Shaping a minibinder for the Barley yellow mosaic virus peptidase

A helical valine, surrounded by the starting binder's hydrophobic side chains, marked the site on the peptidase C4 domain of genome polyprotein 1 from Barley yellow mosaic virus. Variants of this 81-residue minibinder were compared in turn with the best design so far. All structures and changes in binding came from computation, not measurement.

Target sequence: ISFGASTGILLSQVGVDVATRVGRICIGTFNMNCYFYSDWILVPGHLQDRSGNVTIQFPDQTVQTTTDALNANGVKRFYGLDVIAIRRPAILRPRTKLVKAFAIEEPVIAQMVFVDAQGVRKFTQSDWARKEENSGRWSHKISTVLGMCGCPVLDVGKNRLIGIHVATNYTKKRNEFQPFTQEVVDFINGPGTKIPYCPWVFDRPACGYSSHNALF

Starting binder: GARIEVQGFDDRFNEKKGQEFLDRELEEYRKNPDPKEMERILYDGLSQMMKENGQKDDADNRLFVKFLAEFILEAMKELLQ

The binder's first strand paired with target I9 and L11 through backbone hydrogen bonds. In the following loop, F9, D11 and R12 met target Q13, and R12 formed a salt bridge with target D17. The third helix placed F64, L68 and F71 around that valine, target V16, with F67 alongside.

Trial 1, I4S/D11H/F71V, was predicted to destabilize the complex greatly. No reliable pose emerged. Binder I4 had rested on target L11, and F71 had covered target V16, A19, R121 and F123, so shrinking both may have removed too much hydrophobic surface. The starting design was kept.

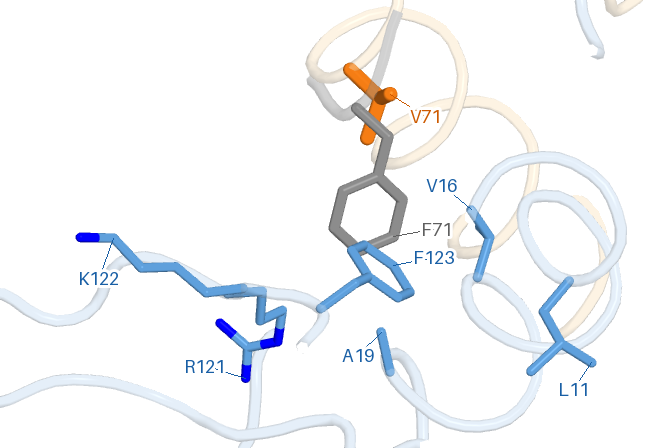
F71V near target V16, A19, R121 and F123, with the old side chain gray, the new one orange and target residues blue. The close-ups each come from a single predicted structure, whose polar contacts are dashed; the text follows the consensus of the predictions, so the two can differ.

With R3M/F67W/L68W in trial 2, predicted binding was far weaker. The binder's placement became uncertain. Its F67 had lain against target A19, T20, P59 and R121, and L68 against target V16; two adjacent tryptophans were plausibly too bulky for that surface.

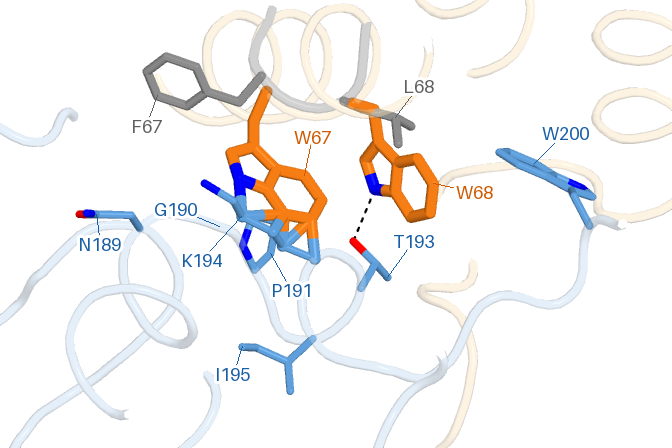
F67W/L68W with target P191, I195 and W200, the old binder overlaid on the new pose.

Trial 3 combined G8T/D11H/D60W/E78F and sharply weakened predicted binding. Three acidic side chains disappeared, including binder D60, which had formed salt bridges with target R21 and R93. Losing that charge pairing may have mattered, though the new pose was too doubtful to interpret.

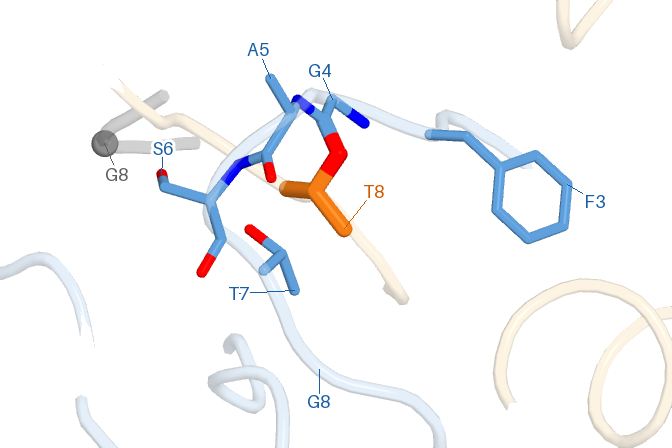
G8T with target F3 through G8, the old binder overlaid on the new pose.

In trial 4, E5W/G8S/F71Q was predicted to destabilize the complex. Binder W5 preserved the strand pairing, which uses backbone atoms. However, Q71 retained only target F123 among the ring's former partners, and binder F9 lost its packing. A polar amide probably suited the surface around target V16 poorly.

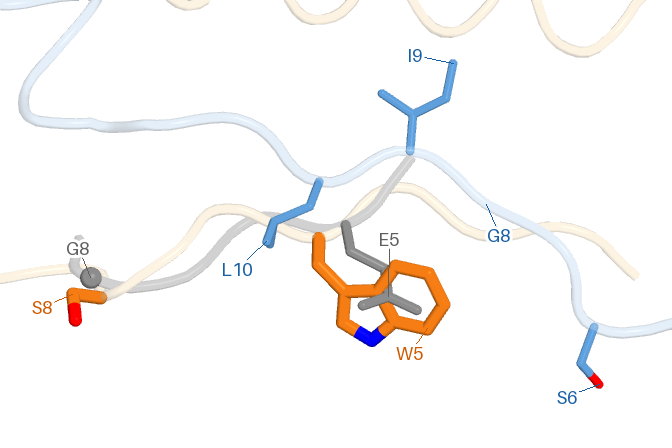
E5W/G8S with target S6, G8, I9 and L10.

Predicted binding fell steeply with D11P/Y29M/K31E in trial 5. No dependable pose remained. Proline could not supply the side-chain hydrogen bond from binder D11 to target Q13 and may have distorted the loop. The other mutations lay in the first helix, at positions without steady target contacts, and could have affected the fold.

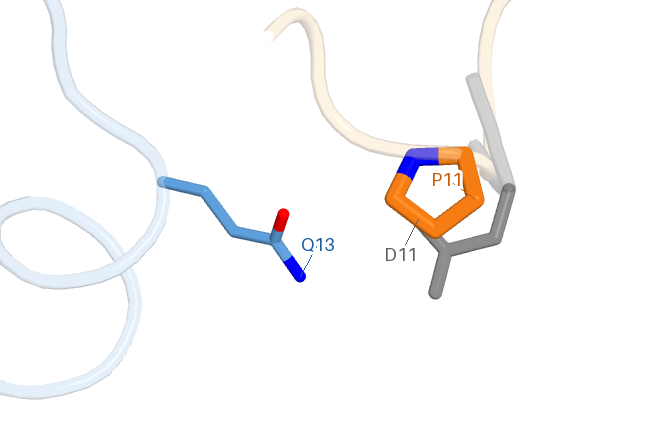
D11P with target Q13, the old binder overlaid on the new pose.

Trial 6 introduced D11Q/R12S/F71E, and predicted binding was much weaker. Serine could not replace the salt bridge from binder R12 to target D17, while glutamate put a charge where F71 had covered a largely hydrophobic patch. Either could explain why the binder found no convincing position.

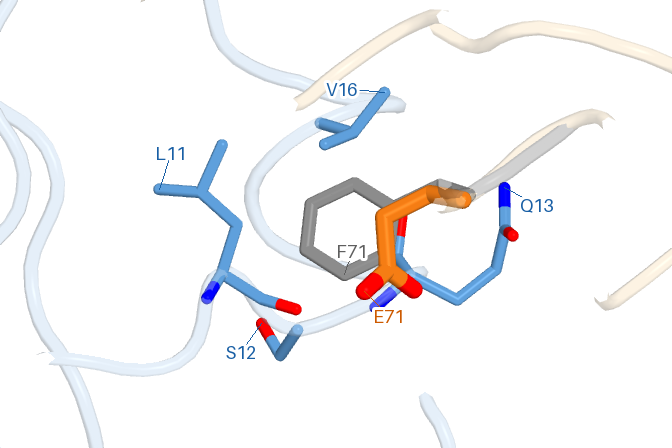
F71E with target L11, S12, Q13 and V16, the old binder overlaid on the new pose.

The mutations of trial 7, R3V/F9Q/F67N/L79V, were predicted to destabilize the complex severely. Binder F9 had lain along target L11, S12 and Q13, and F67 beside target A19 and T20. Turning both rings into amides probably sacrificed nonpolar packing, although the new contacts could not be trusted.

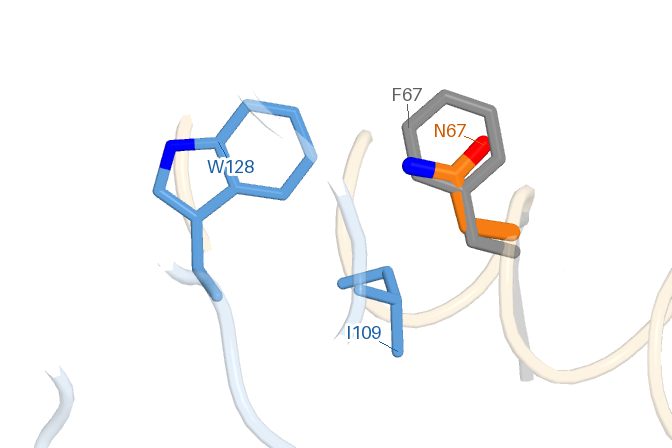
F67N with target I109 and W128, the old binder overlaid on the new pose.

Trial 8, A2R/I4L/Q7W, gave weaker predicted binding. Binder L4 reached target I9 as well as L11, and W7 exchanged packing against target L10 for S12 while adding a backbone hydrogen bond to Q13. These local contacts did not explain the result. Farther away, binder A59 and L63 lost touch with target R93 and D60, respectively, suggesting a less well seated helix.

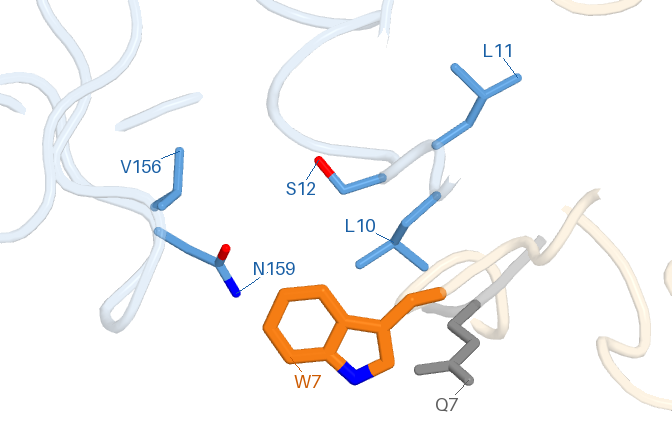
Q7W with target L10, L11, S12, V156 and N159.

In trial 9, D11Q/L68A/I72M weakened predicted binding. Binder Q11 still hydrogen-bonded to target Q13, and M72 settled against target L11, but binder I4 lost its contact there. A68 only grazed target V16, so the missing leucine bulk may have contributed.

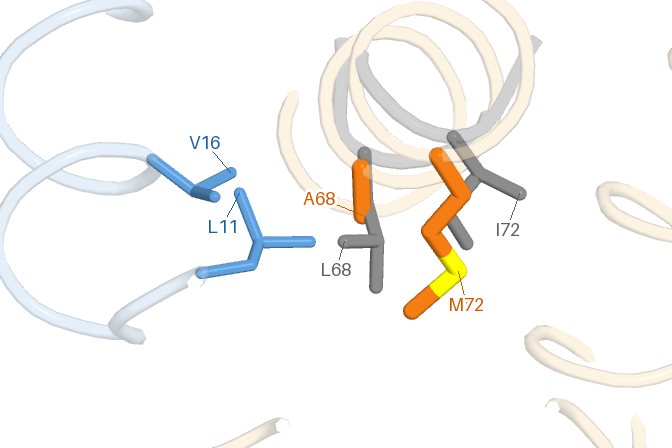
L68A/I72M with target L11 and V16.

Trial 10 tested Q7Y/K31E/F64Y/F67D, which was predicted to destabilize the complex. The pose shifted, with binder Y7 reaching target I1, F3 and V156, and binder R12 losing its salt bridge. D67 scarcely reached target T20; a short, charged side chain seemed a poor substitute for the ring. The starting design remained the best design so far.

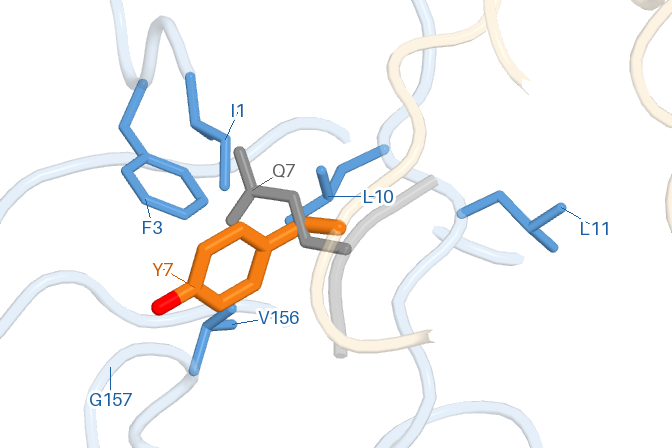
Q7Y with target I1, F3 and V156, the old binder overlaid on the new pose.

For I4L/A59K/F64V/E78F in trial 11, predicted binding was far weaker. The pose was unreliable, leaving only the old contacts as clues. Binder A59 had touched target R93, where lysine could bring charge repulsion, and valine probably could not span target Q13, V16 and D17 as binder F64 had.

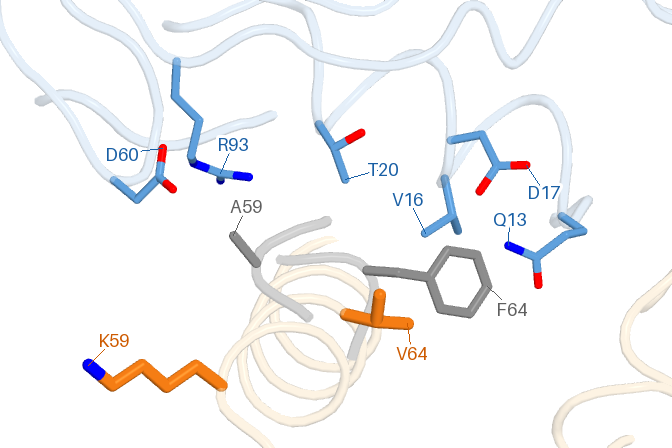
F64V/A59K with target Q13, V16, D17 and R93.

Trial 12, R3F/R12Q/L79I, was predicted to destabilize the complex substantially, and no clear pose survived. Glutamine removed the charge that had paired binder R12 with target D17, a plausible cause. Yet binder R3 and L79 had both contacted target I9, so their replacements could also have contributed.

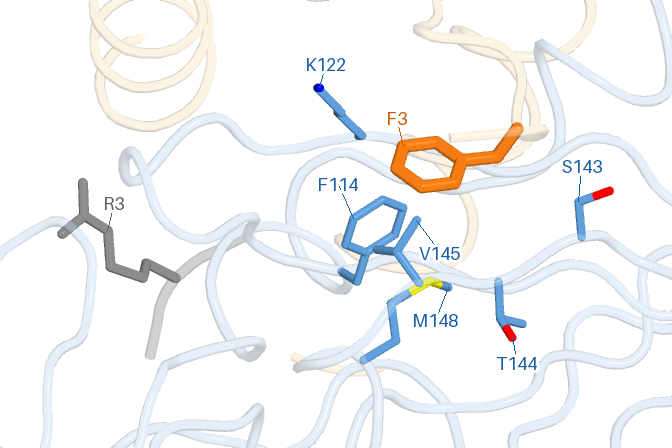
R3F with target F114, K122 and V145, the old binder overlaid on the new pose.

With A59P/F64Y/F67L in trial 13, predicted binding was stronger. Binder L67 kept the ring's partners, target A19, T20, P59 and R121, suggesting that a smaller hydrophobic side chain sufficed. Y64 hydrogen-bonded to target Q13, and the binder's own P59 rested against target R93. The strand gained backbone bonds to target T7 and Q13, although binder F9 lost its packing. All three mutations were carried forward, their individual effects unresolved.

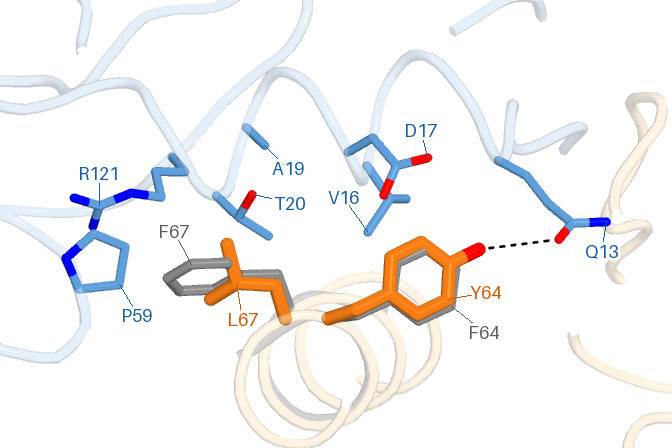
F67L/F64Y with target Q13, V16, A19, T20, P59 and R121.

Trial 14 applied R3K/P59A/Y64F/L67V to that design and was predicted to stabilize the complex further. Binder V67 reached the same target residues as leucine. F64 gave up the tyrosine's hydrogen bond, while binder F9 regained target L11, S12 and Q13. This became the best design so far. It differed from the start only by R3K/F67V, so the proline and tyrosine were unnecessary for a predicted gain.

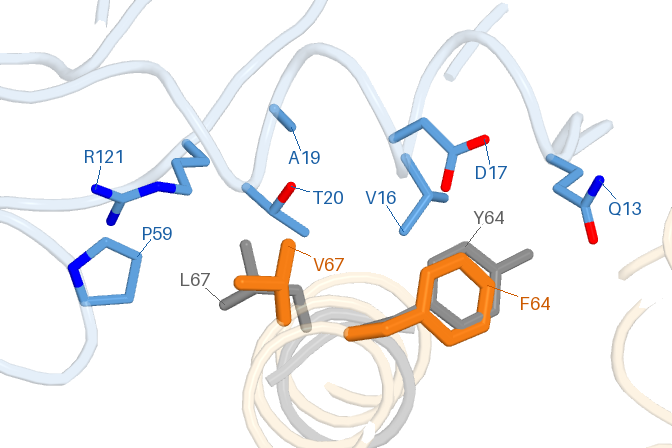
L67V/Y64F with target Q13, V16, A19, T20, P59 and R121.

In trial 15, A2G/D11N/F64Y made predicted binding weaker. Binder G2 formed a backbone hydrogen bond with target T7, and N11 bonded to target Q13, while Y64 lost contact with Q13. Binder I4 and F9 both left target L11. The new hydrogen bonds apparently did not repay the lost packing, and the mutations were dropped.

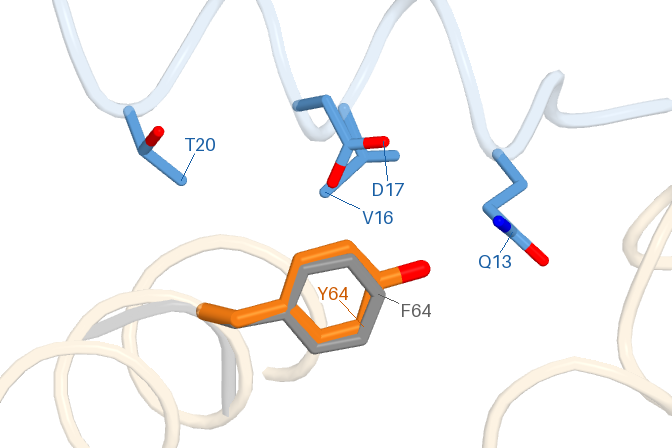
F64Y with target Q13, V16, D17 and T20.

Trial 16, K3R/E15A/F64Y/F71I, left predicted binding essentially unchanged. Binder I71 held target I1, V16 and F123 but released A19, R121 and K122. Meanwhile, Y64 hydrogen-bonded to the backbone of target Q13, and the strand gained packing against target L10 and L11. Gains and losses may have cancelled, and the trial 14 design stayed in place.

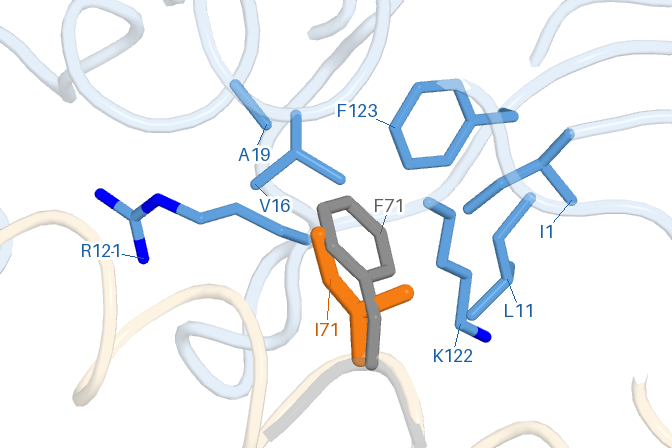
F71I with target I1, V16, A19, R121 and F123.

A2G/Q7K/F71L, in trial 17, was predicted to stabilize the complex. Binder K7 kept the backbone bonds to target L11 and Q13 and added packing against L10, plausibly through lysine's long hydrocarbon stem. L71 retained target V16, R121 and F123 while shedding the ring's other contacts, and G2 only brushed target T7. Leucine may have fitted more comfortably, but no single mutation could be credited. All three were kept.

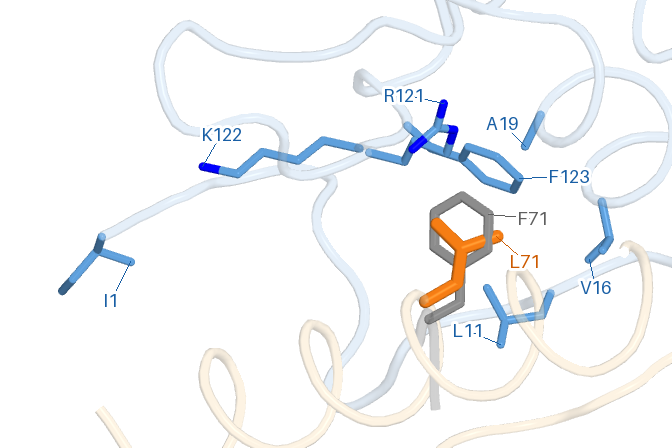
F71L with target L11, V16, A19, R121 and F123.

The trial 17 design was the best overall. It carried A2G/R3K/Q7K/F67V/F71L relative to the start, with far stronger predicted binding and a confidently modelled interface.

Final binder: GGKIEVKGFDDRFNEKKGQEFLDRELEEYRKNPDPKEMERILYDGLSQMMKENGQKDDADNRLFVKVLAELILEAMKELLQ

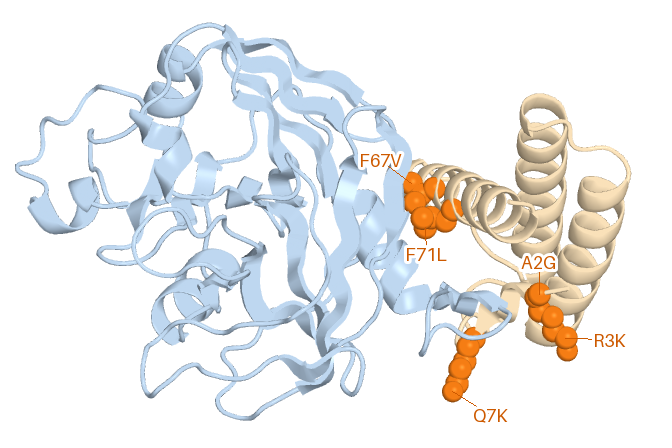
The final complex, with the target pale blue, the binder pale orange and side chains that differ from the start as orange spheres.

For this target, the predictions favored a binder strand whose positions 3, 5 and 7 paired with the backbone of target I9, L11 and Q13, supported by hydrophobic I4 and F9 against target L11. On the binder helix, they favored modest aliphatic side chains: valine or leucine at 67, facing target A19 and T20, and leucine at 71, facing target V16 and F123. Binder F64 and L68 completed the cover over target V16, whereas tyrosine at 64 gave mixed results. Around this core, the favored designs kept complementary charges, binder R12 for target D17 and binder D60 for target R93.

The predictions disfavored variants with polar or charged residues at binder positions 67 or 71, paired tryptophans at 67 and 68, or side chains as small as valine at 64 or 71 and alanine at 68. Every variant that replaced binder I4, D11, R12, D60 or L79 also had weaker predicted binding. Because mutations always came in groups, these preferences were inferences, which together favored an intact strand pairing, preserved salt bridges and a nonpolar helix face without excess bulk.